Q: The target is gamma-glutamylcyclotransferase from Eubacteriales: MYFAYGSNLNLGQMAVRCPMAQLVRRAVLEGYELAFRCGVLTILPKEGGRIDGILWKVNDRDERALDRYEGYPHLYTKELLPVQTDSGPQTVVAYVMTAPYCEKAQPPTSTYLQTVLTGYRLAGFDLDAVLQAAAKARDVQEQSRKRCHPGTER

The starting minibinder is: MLEEMERVARETIEEVKKKVPSVKAKIYKMEDAVVLVLIFGDGGKFFLFRDGGKVEVAIERDNLSDDLAEMSERIFKRVLKKYFPDYKD

Here is the predicted structure of the unmutated complex.
């Protein structure tokens, strides 16, 4: 069982990427927040945080396709995390960005952001968390640029 | 209402297959939504039905020619009107 919180909420892309994957149900990961790192989504620990997502059942072939898409094990690793469902708690696999990539705040391209937002809309999730994560990444990147190049920003 | 949305999706697949026999399709179901994905080789066309008290439809495409997109939308809207005659674009 695989918990998707980013671009793999986009059902159109999943139909192509993982043609045998079965959509199981909506789920919530508590104690984490969304963050854009290197232009793509990851999750970071956050007291009181909540992440909406979808549970997928994947076969071995589709899992290999996911591993290639996620750049496993270098860009993302697999973690076992407890999620809440309307059928009770369940321990599931999620892709979580590795160090040092998870340390580089960087907003997404507009194309990647729209891919994610389409997935959130299709699943019926609130878009605010994604938009706030993108805005925060943009703000952090701007502050880092000012510190490194103070004469280039007005 | 979800049963009718699923019937729209299935009939749309059958009608599209008459014109493009190689098309592949996926239907995803959630508690309050049905998503039809039509796959034309490398490109895709996506239709979302949602029950929010009335039928809501969103249409997306990815890497798909205007001809295939236009054909699939025409078929989809014709089938949709059979099951939901009061639907407005």
């Amino acid at each position: 069982m695989y918990f998707a919180y980013g671009s793999n909420l986009n059902l159109g892309q999943m139909a192509v990427r993982c043609p045998m994957a079965q959509l199981v149900r909506r789920a919530v990961l508590e104690g984490y927040e969304l963050a854009f790192r290197c232009g793509v989504l990851t999750i970071l620990p956050k007291e009181g945080g909540r992440i909406d997502g979808i549970l997928w059942k994947v076969n071995d072939r589709d899992e290999r396709a996911l591993d290639r898409y996620e750049g496993y094990p270098h860009l993302y690793t697999k973690e076992l995390l407890p999620v809440q469902t309307d059928s009770g708690p369940q321990t599931v696999v999620a892709y979580v960005m590795t160090a040092p990539y998870c340390e580089k705040a960087q907003p997404p391209t507009s194309t990647y952001l729209q891919t994610v937002l389409t997935g959130y809309r299709l699943a019926g999730f609130d878009l605010d968390a994604v938009l706030q994560a993108a805005a925060k990444a943009r703000d952090v990147q701007e502050q880092s640029r000012k510190r490194c190049h103070p004469g280039t920003e007005r | 209402m979800l049963e009718e949305m699923e019937r729209v999706a299935r009939e749309t697949i059958e009608e599209v297959k008459k014109k493009v026999p190689s098309v592949k399709a996926k239907i995803y179901k959630m508690e309050d939504a049905v998503v039809l994905v039509l796959i034309f080789g490398d490109g895709g066309k996506f239709f979302l039905f949602r029950d929010g008290g009335k039928v809501e439809v969103a249409i997306e495409r990815d890497n798909l020619s205007d001809d295939l997109a236009e054909m699939s939308e025409r078929i989809f809207k014709r089938v949709l009107k059979k099951y939901f005659p009061d639907y407005k674009d």

A: All structures and binding effects discussed here are predictions, not measurements.

Q: With the starting design as the baseline, what does R50L do?

A: Predicted binding is far weaker. On binder strand 3, R50 hydrogen-bonds to the backbone of target R121 and L122, despite the like charge of target R26 nearby. Leucine's side chain cannot make those bonds, a likely cause, though the mutant has no reliable pose to inspect.

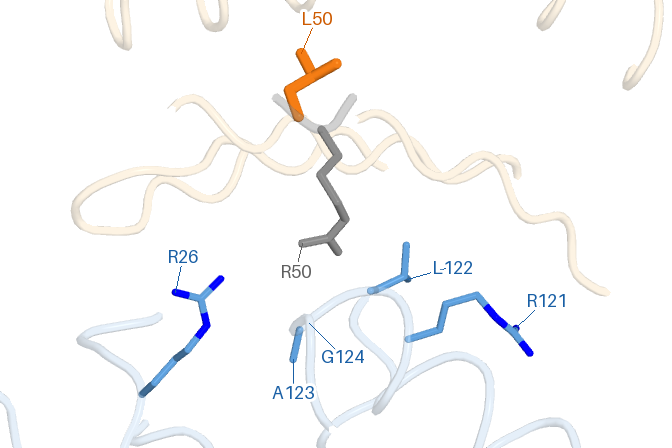
R50L, with the old side chain gray, the new one orange, and target residues including R26, R121 and L122 blue. The close-ups each come from a single predicted structure, whose polar contacts are dashed; the description keeps to bonds found in a majority of the models.

Q: What about K26L, on strand 1?

A: It ranks lower. Binder K26 rests against target A15. Leucine could in principle do likewise, but its placement is uncertain, so the contacts leave the loss unexplained.

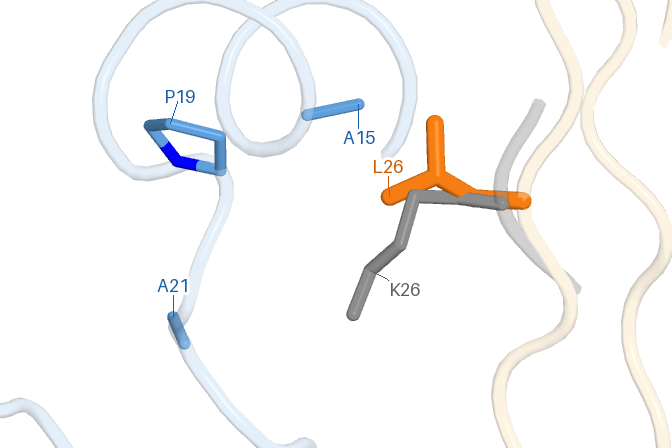
K26L beside target A15, P19 and A21.

Q: And M30V, along the same strand?

A: Predicted affinity is much lower. Binder M30 lies against target L23, R26 and A123. The mutant cannot be placed confidently, but short, branched valine probably fails to reach across that patch.

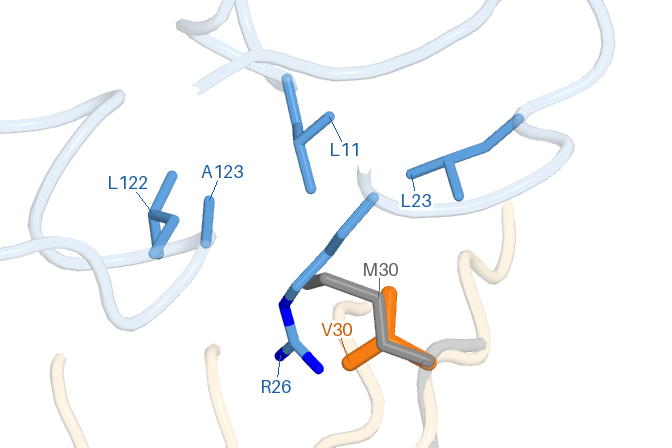
M30V, overlaid on the earlier design's pose, near target L23, R26 and A123.

Q: How does Y28L fare?

A: It is a far poorer predicted binder. From strand 1, Y28 contacts target L11, A15, L23 and W56 and hydrogen-bonds to the A15 backbone. No dependable pose emerges with leucine, presumably for want of the broad ring, its hydroxyl or both.

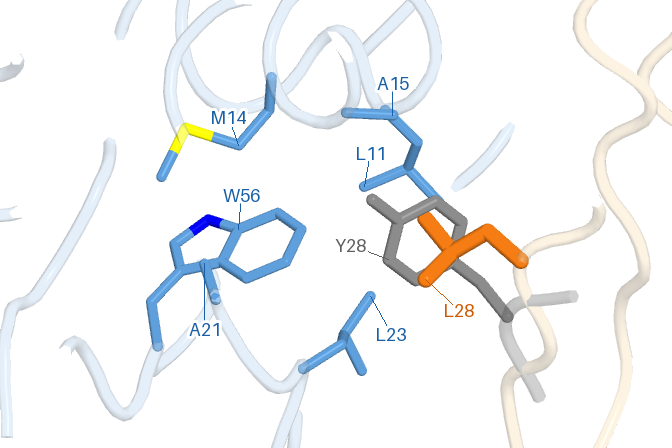
Y28L among target L11, A15, L23 and W56.

Q: What happens with M30F?

A: Predicted binding is stronger, and this becomes the baseline. Phenylalanine keeps methionine's contacts and also reaches target I54, suggesting that its ring fills this largely nonpolar patch more completely.

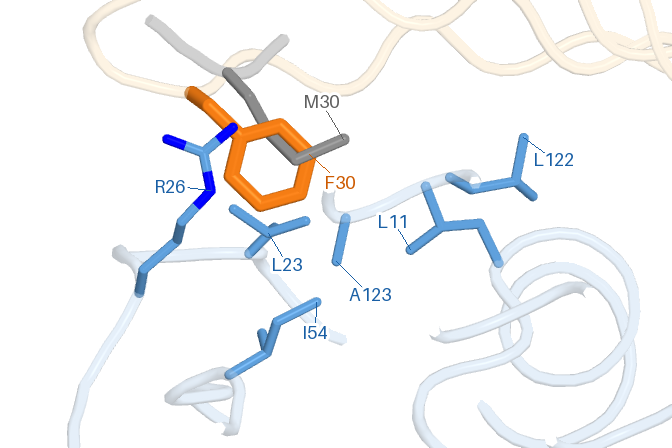
M30F with target L23, R26, I54 and A123.

Q: And D32F, in a binder loop?

A: That mutant ranks far lower. Binder D32 forms a salt bridge with target R26, which phenylalanine cannot do. The lost charge or added bulk may be responsible, but the bound arrangement is uncertain.

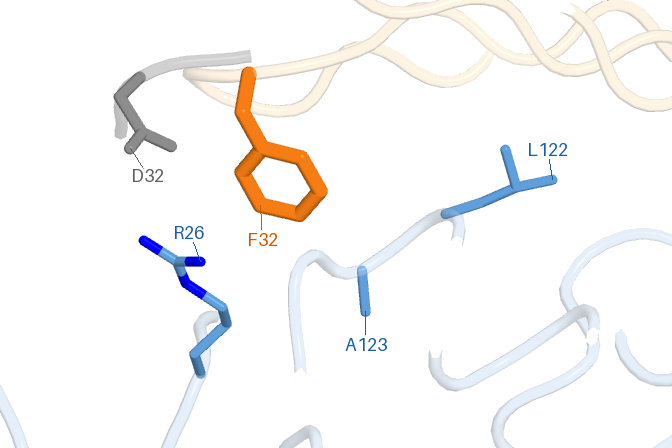
D32F near target R26, L122 and A123.

Q: What does F30W do?

A: Predicted affinity is lower. Tryptophan touches the same target residues as phenylalanine. Elsewhere, binder E60 trades its salt bridge with target R121 for contact with target L122, and binder D62 gains a hydrogen bond to target N10. The larger ring may shift the binder unfavorably.

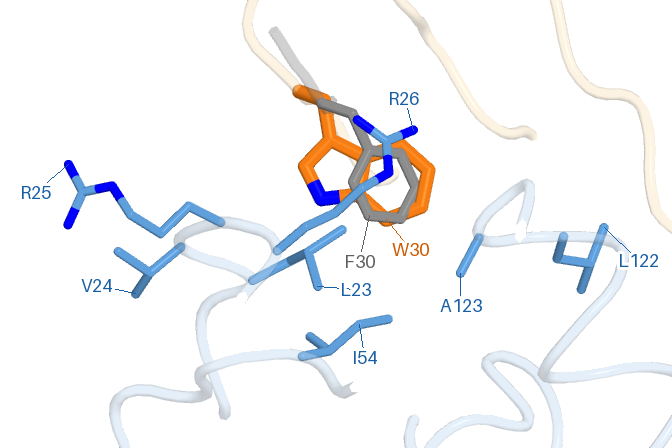
F30W with target L23, R26, I54 and A123.

Q: How about L48R, on strand 3?

A: It is a better predicted binder and is carried forward. Like leucine, arginine lies against target L122, but it also hydrogen-bonds to that residue's backbone, while binder E60 gains packing against target R121. These gains apparently outweigh bringing another positive charge near target R26.

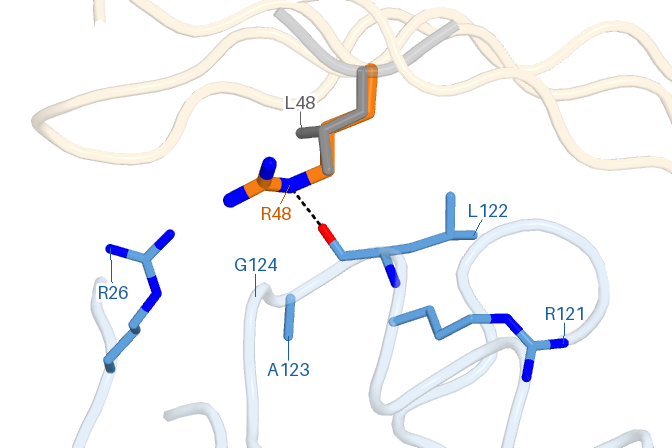
L48R beside target R26, R121 and L122.

Q: What comes of K24R+K29L+D32N+E60L?

A: Predicted binding is much weaker. In the baseline, binder K24 has no lasting target contact and K29 only grazes target L23, whereas D32 and E60 form salt bridges with target R26 and R121, respectively. Neutralizing both acids is a plausible cause, but the pose is unreliable and no replacement can be singled out.

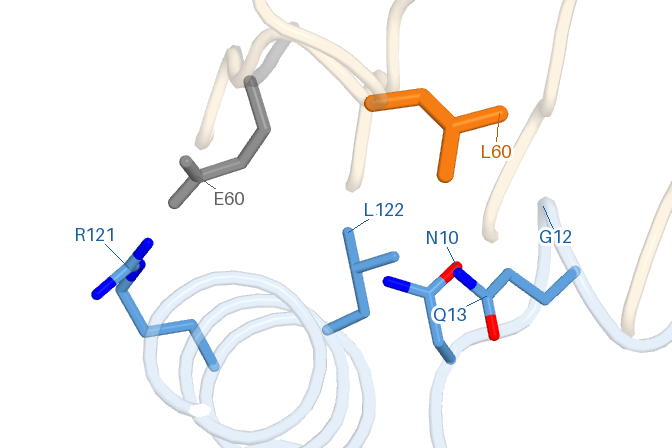
E60L, overlaid on the earlier design's pose, near target R121 and L122.

Q: And F30I+E31L+F46E+E60Y?

A: It ranks far lower. Binder I30 keeps phenylalanine's partners, while L31 removes a charge near target D86 and touches target R26. However, binder F46 covers target G12, T118 and L122, whereas E46 only brushes that area. Binder Y60 moves to target G12 and Q13, and the salt bridges to target R121 and R26 both disappear. Lost pairing and a charge facing nonpolar surface could each contribute.

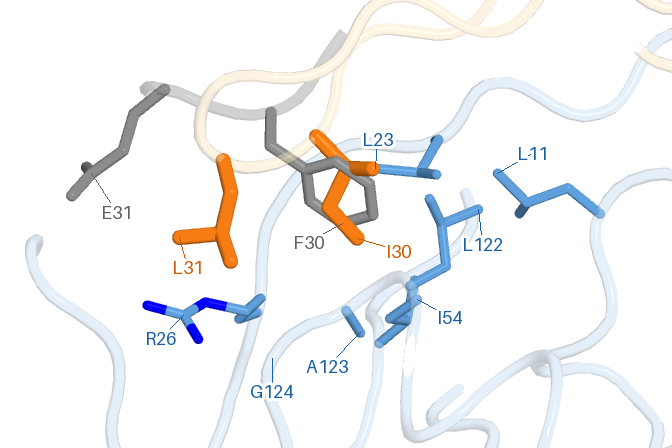
F30I+E31L with target L23, R26, I54 and A123.

Q: What about I39L+G44M+A58L+D62E?

A: Predicted affinity is higher, so all four enter the baseline. On strand 2, L39 keeps contact with target V16 but gives up G12. Two previously unengaged binder positions join in: M44, on strand 3, meets target G12 and Q13, and L58, on strand 4, meets target R121 and L122. Where binder D62 only skims target N10, E62 hydrogen-bonds to both N10 and Q13. Longer side chains seem to widen the interface, though the credit belongs to the group.

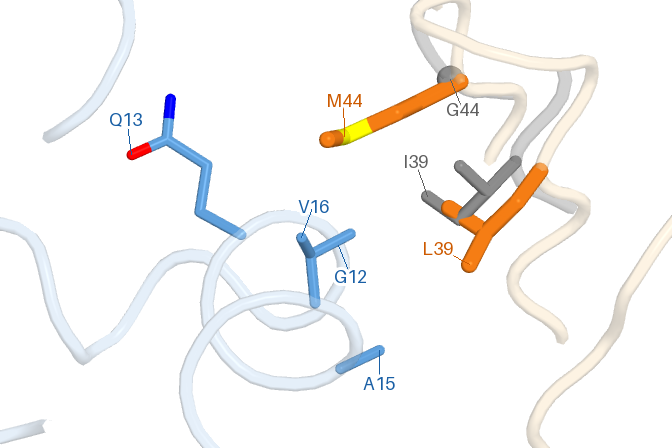
I39L+G44M beside target G12, Q13, A15 and V16.

Q: How does F30D compare?

A: It is a poorer predicted binder. Aspartate forms a salt bridge with target R26, but binder D32 loses its own, and the ring's packing against target L11, L23, I54 and A123 is gone. Relocating a salt bridge seems not to repay uncovering that patch.

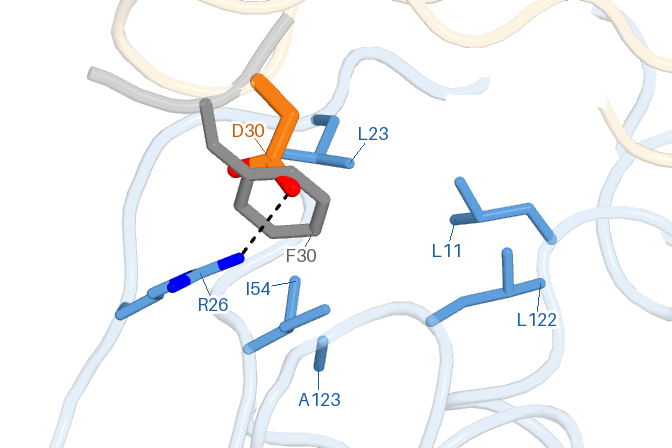
F30D with target L11, L23, R26 and I54.

Q: And V23A, in a binder loop?

A: Predicted binding is about the same, and the baseline keeps valine. Neither side chain steadily touches the target. Binder Y28 loses a hydrogen bond, by now made to the backbone of target L11, at no evident cost.

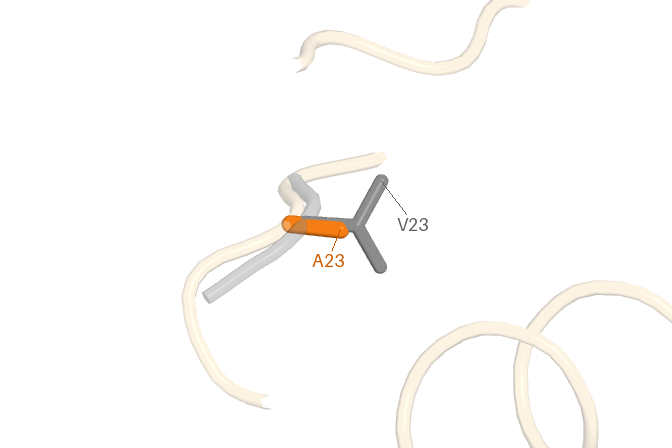
V23A, with no target residue close enough to draw.

Q: What does F30N do?

A: Predicted affinity is lower. Asparagine makes only glancing contact with target L23 and R26, and binder E62 loses its hydrogen bond to target Q13. Although binder Y28 regains contact with target A15, a small polar residue again appears unable to stand in for the ring.

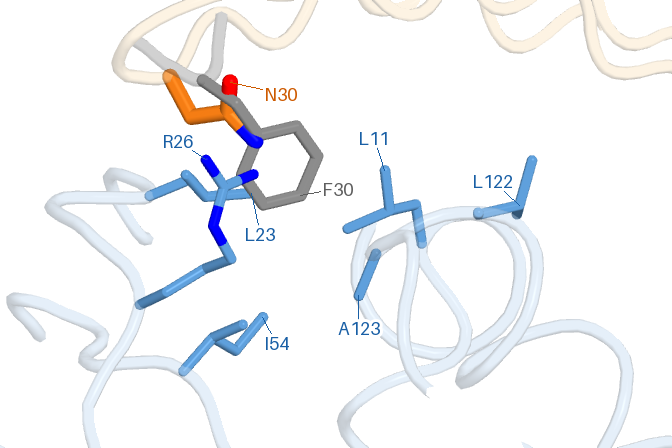
F30N with target L11, L23, R26 and I54.

Q: How about F49M, on strand 3?

A: It ranks higher and becomes the baseline. Neither residue has a steady target contact, so any effect is probably indirect. Binder R48 switches its hydrogen bond from the backbone of target L122 to that of R121 and no longer sits near target R26, while binder Y28 loses its bond to target L11. Reduced repulsion might help, but the contacts do not settle it.

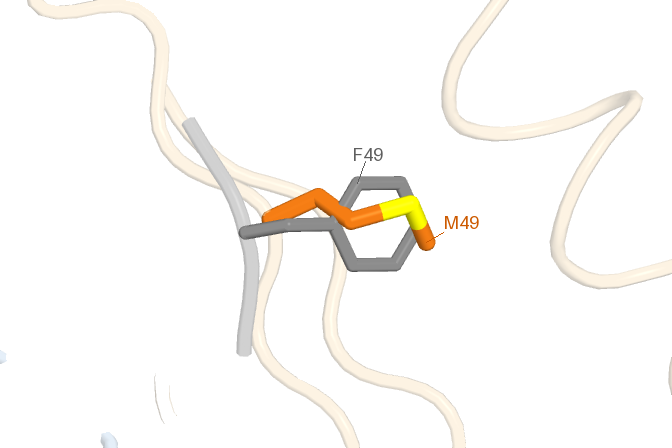
F49M, with no target residue near enough to show.

Q: And F46M, on the same strand?

A: Predicted affinity is essentially unchanged, so F46 stays. Methionine still touches target G12 and L122. It loses target T118, which binder E60 picks up while giving up its packing against target R121. Either nonpolar side chain seems adequate here.

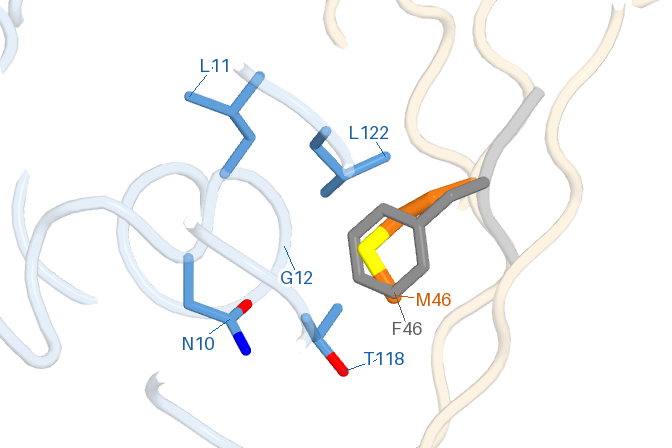
F46M beside target G12, T118 and L122.

Q: Which design ranks highest overall?

A: The one carrying M30F+I39L+G44M+L48R+F49M+A58L+D62E, which has a confidently modelled interface and far stronger predicted binding than the start. Its sequence is: MLEEMERVARETIEEVKKKVPSVKAKIYKFEDAVVLVLLFGDGMKFFRMRDGGKVEVLIERENLSDDLAEMSERIFKRVLKKYFPDYKD

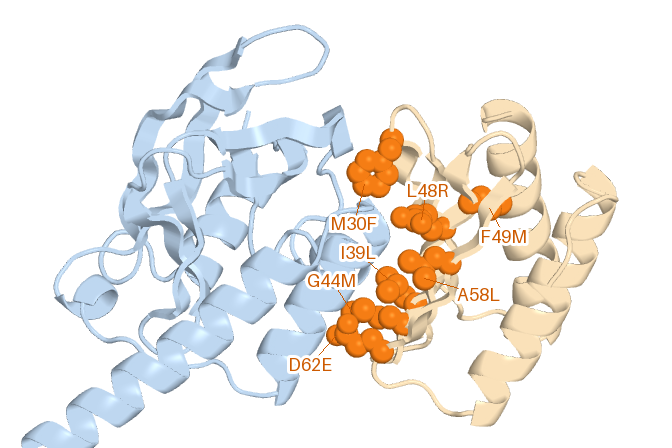
The whole final complex, with the target pale blue, the binder pale orange and side chains that differ from the start as orange spheres.

Q: What does this target want from a binder?

A: The predictions favor aromatic packing from binder strand 1: tyrosine at 28 against target L11, A15, L23 and W56, and phenylalanine at 30 against target L23, R26, I54 and A123. Binder position 46 suits phenylalanine or methionine.

Around that core, they favor binder arginines at 48 and, judging from the starting design, at 50, able to bond to the target backbone at R121 and L122. Binder acids at 32 and 60 pair with target R26 and R121. Binder L39, M44, L58 and E62 are favored as a set, and K26 and M49 for less clear reasons.

The predictions argue against leucine at binder positions 26, 28 or 50, against valine, small polar residues or tryptophan at 30, and against phenylalanine at 32. Removing the acid at 60 or adding one at 46 also looks risky, though that evidence comes only from combined replacements.